# A helical minibinder against a bacterial GT2 protein

The target was a bacterial protein assigned to glycosyltransferase family GT2, possibly a single domain of it.

Target sequence: MKYANDYSGYGNKVLYQMCNDQPLHNDIDIIVSKLWIIGRSYAASIERKAGKDFKIENAAEIIKKSNIDGYIASVKNIDRLDSSNIALSLNAHKEFTSILKGITGIEKRSLASKYLHFHMPKAFFIYDSIANKKIREKIRNKKSRFTITKNYDDEYEGFSLRCLYYRELFEKELGQLATPRRIDMELLGYGKF

Its binding site was mostly helical. Tyr10, Val14 and Met18 lay toward one end, Trp36 and Ile37 offered a nonpolar middle, and charged residues, including Asp29 and Arg40, stood around them. The binder was a 63-residue protein that met this surface with two helices.

Starting binder: MSDDDDEEFEEAMELLMNLAMEVMQMAMNLDDSDDDDESRRRLMRVARIFLRLLYKLFESYNQ

Computed backbone of the complex, before any changes:
């Protein structure tokens, strides 16, 4: 069974390329660049609602000193998310969200999901409030599949489990495999790239 | 190939151009202190990173 087309436009292509070409977080300039371009592309800018003393260079220093590359590496062998490996994805997201909360005082779960997704696109479903509303609408009658452990970010855990189930339904209907990017495109509607 | 493809490309180019211009403006607004010299140099390097991404985007579109 082949993968459905998940091309999402030139902007996303650039972001995937940037994260593939410069995957590590040992250069402040690269980290600043990633934070800005990912944040501005998805209305998830790290400085939004941050305090007046926020400086992106300081955020980048904290990320450089963190274990972000370890969290990203922990999911490097995920070819396809499933119930056996989703805990690795949820843990990496939890840890990066915690780093961002230390920087901003705010749980930046949307930015965390997008940032990690561009580094490991097979391993992270893409969270925002719109996608979360849509996934709940598409599968609202399947409560038992979504008992969360609360060992991770509650919202992202619930979202990711719903995405696994929705993907199963979507793939049966489509007859093709769907990446996290393809699922995001379905949740946000046609022509959103 | 299509008008939609050209529009996609132009939107991505505009995003990168606006980011590069914003970062260069931030660098020009710094004063001449020693601390601001390091910050200015970093901001210019970030702007060059965005300009390099623009070249890659342009190359990808023209294939």
């Amino acid at each position: 069974m082949k993968y459905a087309n998940d091309y999402s436009g030139y902007g996303n292509k650039v972001l995937y390329q940037m994260c593939n070409d410069q995957p590590l977080h040992n250069d402040i300039d690269i980290i600043v660049s990633k934070l800005w371009i990912i944040g501005r592309s998805y209305a998830a800018s790290i400085e939004r609602k941050a305090g007046k003393d926020f400086k992106i260079e300081n955020a980048a220093e904290i990320i450089k000193k963190s274990n972000i590359d370890g969290y990203i590496a922990s999911v490097k062998n995920i070819d396809r998310l499933d119930s056996s490996n989703i805990a690795l994805s949820l843990n990496a997201h939890k840890e990066f969200t915690s780093i961002l909360k230390g920087i901003t005082g705010i749980e930046k779960r949307s930015l965390a999901s997008k940032y990690l997704h561009f580094h490991m696109p097979k391993a992270f479903f893409i969270y925002d409030s719109i996608a979360n509303k849509k996934i709940r609408e598409k599968i609202r009658n399947k409560k038992s599949r979504f008992t969360i452990t609360k060992n991770y970010d509650d919202e992202y855990e619930g979202f990711s489990l719903r995405c696994l189930y929705y993907r199963e339904l979507f793939e049966k209907e489509l007859g093709q495999l769907a990446t996290p990017r393809r699922i995001d495109m379905e949740l946000l509607g046609y022509g959103k790239f | 190939m299509s008008d939609d493809d050209d529009e996609e490309f132009e939107e991505a180019m505009e995003l990168l151009m606006n980011l590069a211009m914003e970062v260069m403006q931030m660098a020009m607004n710094l004063d001449d202190s020693d601390d601001d010299d390091e910050s200015r140099r970093r901001l210019m390097r970030v702007a060059r990173i965005f300009l390099r991404l623009l070249y890659k985007l342009f190359e990808s579109y023209n294939q």

All structures and binding changes described here were computed rather than measured. Each design was made from, and compared with, the best so far, called the working design.

## Salt bridges and the leucines of helix 2

The binder bearing Glu22→Lys/Leu53→Asn was predicted to hold the target far less well than the starting design. Glu22, in helix 1, had formed a salt bridge with target Arg40, while Leu53, in helix 2, had rested against target Val14 and Met18. The variant could not be placed reliably, and either charge reversal or lost nonpolar surface might have been responsible.

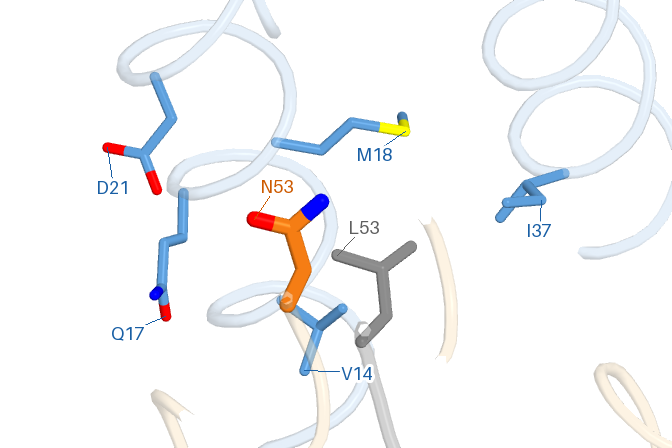
Leu53→Asn near target Val14, Met18 and Ile37, with the old side chain gray, the new one orange and target residues blue. Dashes in these pictures mark polar contacts in a single prediction; the text follows the consensus of the predictions, so the two can differ.

For Leu57→Gly, the result was much poorer predicted binding. This helix 2 leucine had lain against target Tyr10 and Val14, and no dependable complex emerged without it. Glycine removes the side chain and favors helices poorly, so both packing and helix stability may have suffered.

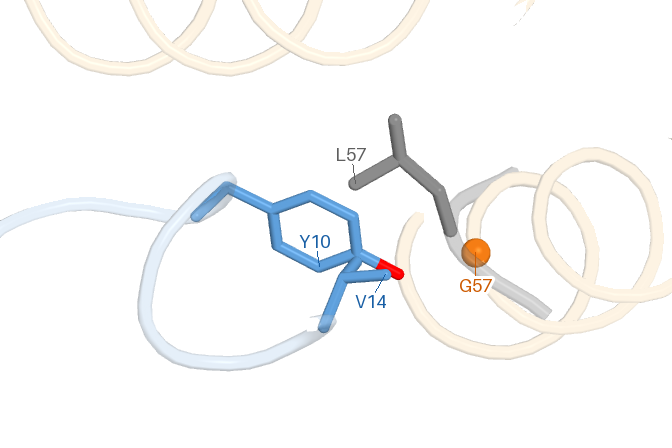
Leu57→Gly beside target Tyr10 and Val14.

Glu8→Asp/Arg45→Glu in the binder greatly weakened modelled binding. Glu8, in helix 1, had touched target Tyr10, and Arg45, in helix 2, had paired with target Asp29. The new arrangement was uncertain. Setting one carboxylate opposite another was a plausible cause, although the substitutions were not separated.

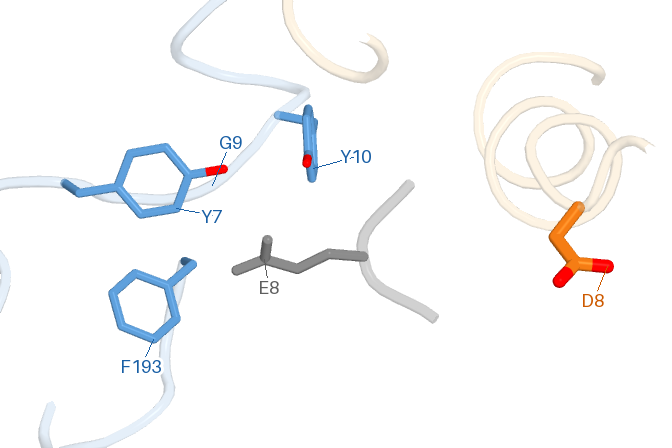
Glu8→Asp, laid onto the earlier design's pose, near target Tyr7, Gly9 and Tyr10.

Next came Glu22→Ile/Leu57→Phe, for which computed affinity was sharply lowered. Isoleucine could not reproduce the salt bridge to target Arg40, and phenylalanine may have fitted poorly against target Tyr10 and Val14. No trustworthy geometry was available to check either idea. The starting binder remained the working design.

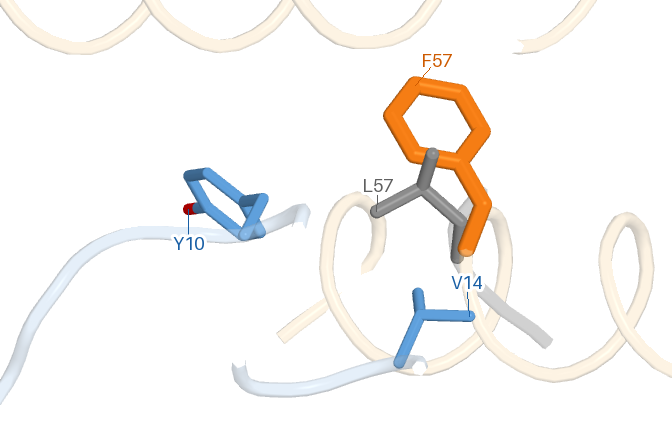
Leu57→Phe, superimposed on the earlier design's pose, beside target Tyr10 and Val14.

## The charged rim

The binder carrying Ser39→Arg was predicted to bind far better, and became the working design. Ser39, in helix 2, had lacked a steady partner, whereas the longer arginine formed a salt bridge with target Glu57. That attraction apparently outweighed the nearby positive charge of target Lys55. Elsewhere, binder Leu15 met target Arg40, and binder Arg45 gained a salt bridge to target Asp27.

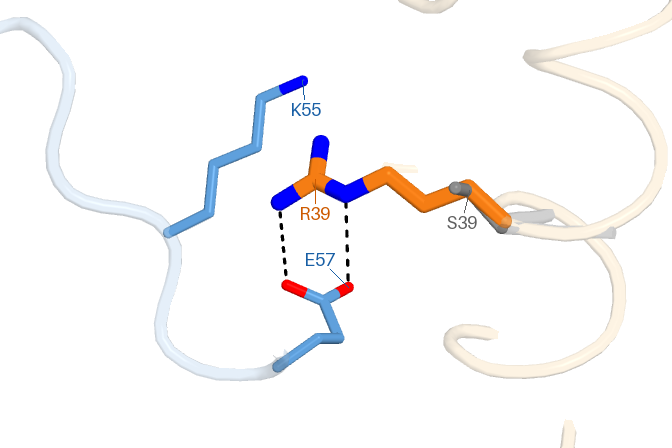
Ser39→Arg with target Lys55 and Glu57.

The verdict on Glu22→Lys alone was much poorer computed binding. The salt bridge to target Arg40 disappeared, and the lysine found no lasting contact. With no other substitution involved, this suggested that the acidic partner for Arg40 mattered considerably.

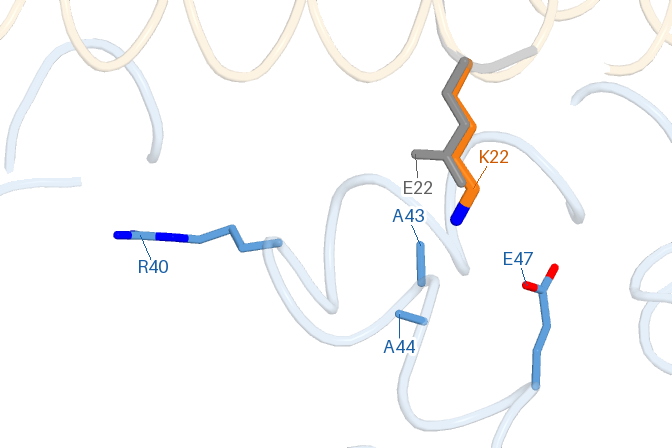
Glu22→Lys near target Arg40, Ala44 and Glu47.

## The face of helix 2

Ile49→Gln/Phe50→Val greatly weakened predicted binding. Binder residue 49 shifted from target Asp29 to Ile30. Phe50 had spanned target Ser33, Trp36 and Ile37, but valine reached only Ile37. Binder Leu19 also lost target Arg40, and binder Arg45 its bridge to Asp27. Reduced coverage of the site's middle was a likely cost, though the glutamine may have contributed.

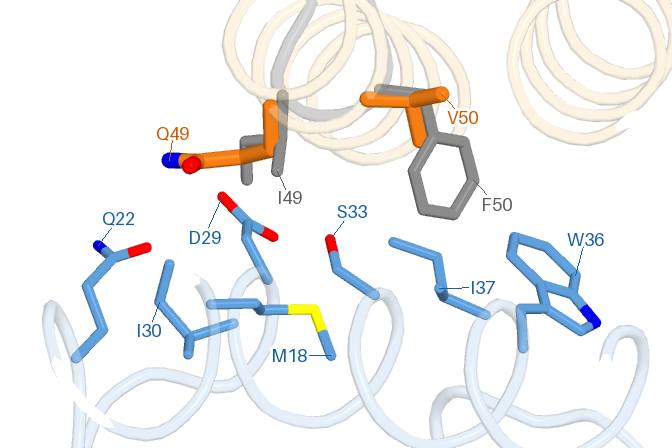
Ile49→Gln/Phe50→Val among target Asp29, Ile30, Ser33, Trp36 and Ile37.

With Leu43→Tyr/Leu53→Gln, modelled affinity was raised, and both substitutions were carried forward. Tyr43 kept leucine's contact with target Trp36 and added a hydrogen bond to target Glu57. Gln53 still touched target Met18 but left Val14, which binder Leu16 now met. Binder Asp5 gained a hydrogen bond to target Tyr10, while Leu15 lost target Arg40 and Ser41, and Leu16 lost Ile37. A ring bearing a hydroxyl seemed well suited to neighboring aromatic and acidic partners, but the credit belonged to the pair.

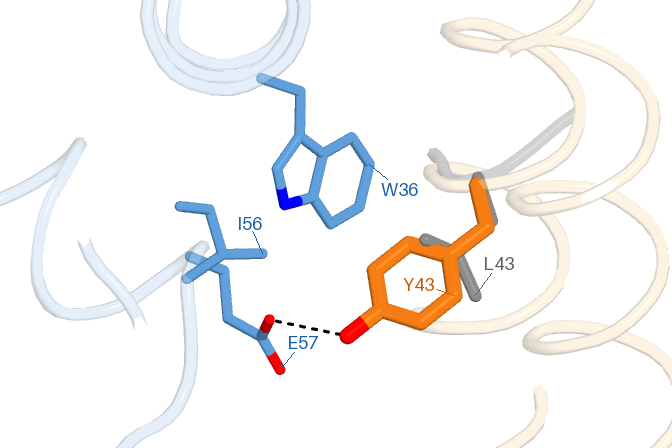
Leu43→Tyr with target Trp36, Ile56 and Glu57.

The binder bearing Arg42→Leu/Ile49→Thr was expected to bind about as well as the working design, and was not adopted. Leu42 gave up arginine's salt bridge to target Asp29 but lay against Ile28, Asp29 and Glu57. Thr49 touched target Ser33 in place of Asp29. New packing may have offset the lost charge pair.

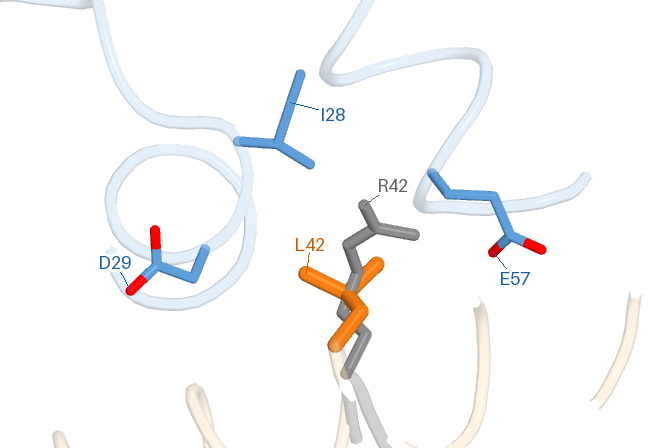
Arg42→Leu beside target Ile28, Asp29 and Glu57.

## Along helix 1

For Glu8→Asp/Leu15→Met, the outcome was improved predicted binding, and both entered the working design. Glu8 had only grazed target Tyr7, Gly9 and Tyr10; the shorter aspartate settled against Gly9 and Tyr10 and hydrogen-bonded to the Tyr10 backbone. Leu15 had brushed target Ile37 and Ser41, whereas methionine made definite contact with Ile37. Binder Leu19 lost target Arg40. Either substitution could have supplied the gain, and the acceptance of Asp8 here pointed toward Arg45→Glu as the earlier liability.

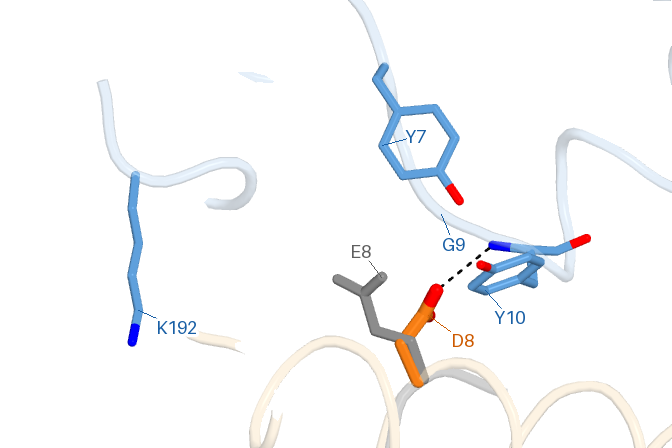
Glu8→Asp near target Tyr7, Gly9, Tyr10 and Lys192.

Glu22→Lys/Asp36→Asn in the binder weakened computed binding. Lys22 placed a positive charge near target Arg40, where the salt bridge had been, while binder position 36, in helix 2, had no stable contact before or after. Binder Leu19 regained Arg40, but Phe50 lost target Trp36. The charge reversal was again the likelier cause.

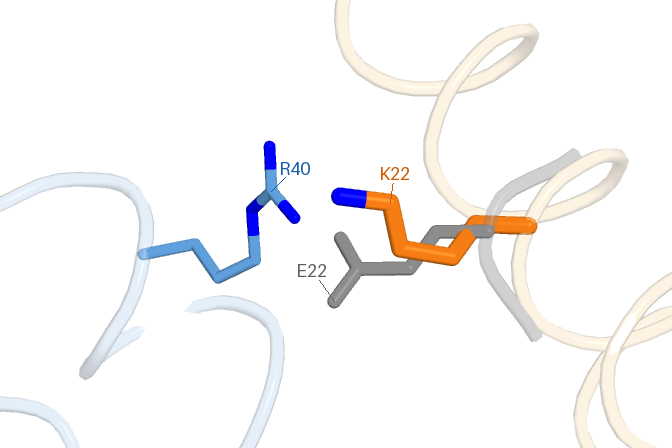
Glu22→Lys beside target Arg40.

## Around target Tyr10 and Trp36

In the case of Ala12→Val/Leu54→Met, predicted affinity was lowered. Val12, in helix 1, kept alanine's contact with target Tyr10 and added Gly11; position 54, in helix 2, had no steady partner in either form. Binder Leu16 lost target Val14, although Leu19 gained target Arg40 and Ser60 hydrogen-bonded to target Lys13. These mixed changes did not clearly explain the decline.

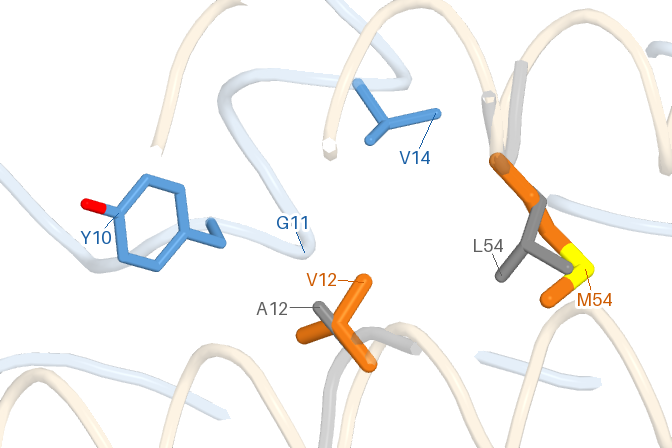
Ala12→Val/Leu54→Met with target Tyr10, Gly11 and Val14.

The binder carrying Phe9→Ile was modelled as binding less well than the working design. Ile9, in helix 1, still touched target Tyr10, but binder Asp5 lost its hydrogen bond to that tyrosine and binder Tyr61 lost contact with it. Binder Gln53 gained target Val14. The phenylalanine ring may have helped organize its neighbors around Tyr10.

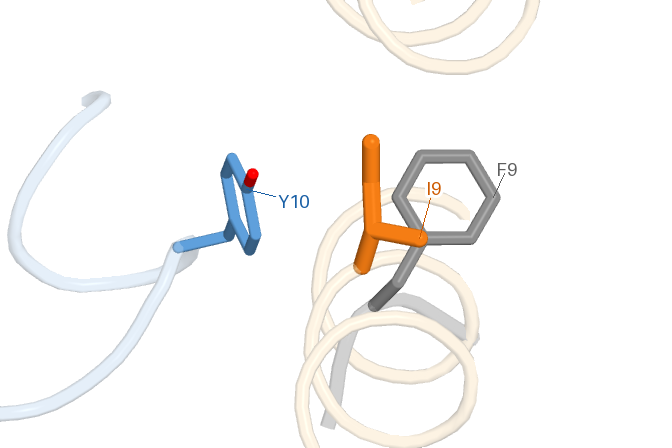
Phe9→Ile beside target Tyr10.

The result for Phe9→Ile/Ala12→Val was much poorer predicted binding. Both residues still met target Tyr10, and Val12 added Gly11. The losses at binder Asp5 and Tyr61 recurred, and Leu16 parted from target Val14. The decline exceeded that for Phe9→Ile alone, suggesting that branched valine was too bulky for this close approach.

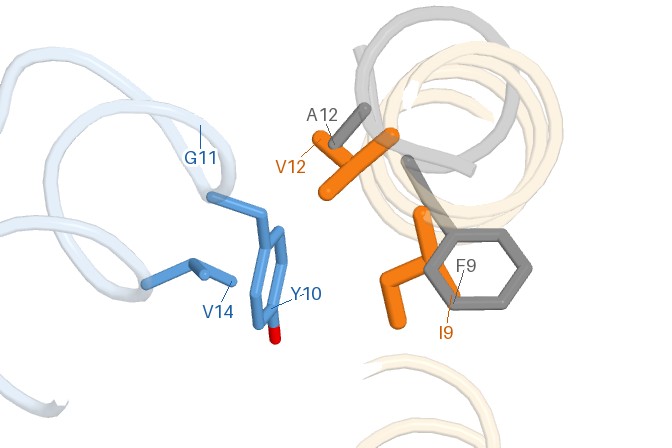
Phe9→Ile/Ala12→Val near target Tyr10, Gly11 and Val14.

Ala12→Val/Glu22→Lys greatly weakened modelled binding. Val12 again touched target Tyr10 and Gly11, while Lys22 had no steady partner to replace Arg40. Binder Asp5 lost target Tyr10 and Leu16 lost Val14, although Tyr43 gained packing against target Glu57. Disturbances at separate points along helix 1 probably added together.

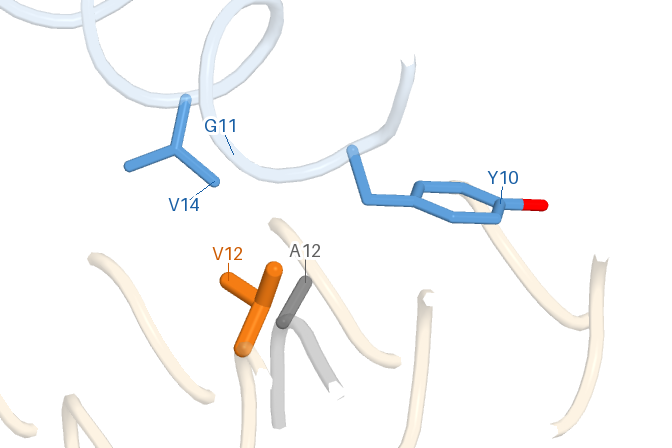
Ala12→Val beside target Tyr10, Gly11 and Val14.

With Phe9→Tyr/Val46→Arg, computed affinity was sharply lowered. Phe9 had adjoined target Tyr10, and Val46, in helix 2, had nestled among target Asp29, Val32, Ser33 and Trp36. No convincing bound arrangement emerged. A long, charged arginine probably fitted that recess poorly, though an effect of the new tyrosine could not be excluded.

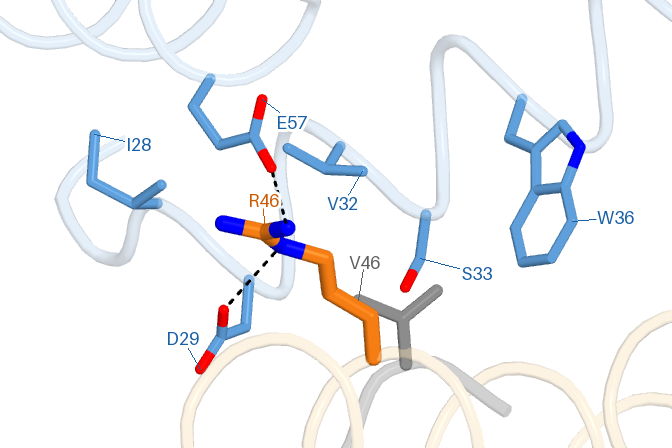
Val46→Arg among target Asp29, Val32, Ser33 and Trp36.

## The interface as a whole

The best design overall carried Glu8→Asp/Leu15→Met/Ser39→Arg/Leu43→Tyr/Leu53→Gln. It was predicted to bind far better than the starting binder, and its interface was modelled with confidence.

Final binder: MSDDDDEDFEEAMEMLMNLAMEVMQMAMNLDDSDDDDERRRRYMRVARIFLRQLYKLFESYNQ

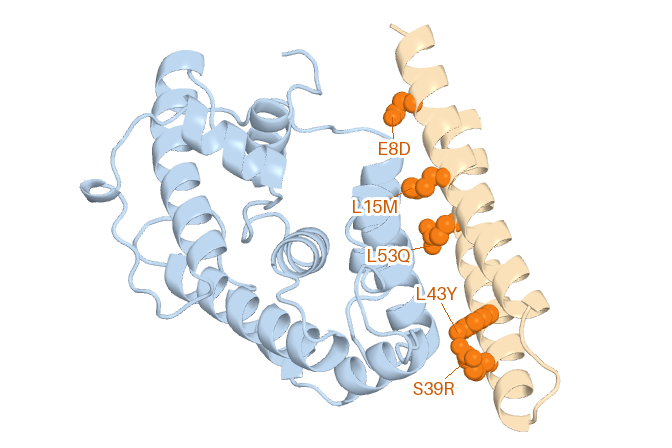
The whole final complex, with the target pale blue, the binder pale orange and side chains that differ from the start as orange spheres.

The predictions favored a largely nonpolar binder face edged with complementary charges. Compact Val46 and aromatic Phe50, together with Leu19, Val23 and Met26, covered the region of target Trp36. Around target Tyr10, the preference was for aromatic Phe9, small Ala12 and aliphatic Leu57. At the rim, single substitutions supported basic Arg39 opposite target Glu57 and acidic Glu22 opposite target Arg40, with less direct support for Arg45 opposite target Asp29. Tyr43 with Gln53, and Asp8 with Met15, were favored as pairs, each combining hydrogen bonding with packing.

The same predictions argued against reversing the binder's charge at 22 or 45, removing the side chain at 57, or placing β-branched residues at 9 or 12. More tentatively, since these changes came only in pairs, they disfavored a smaller residue at 50 and a long, charged one at 46.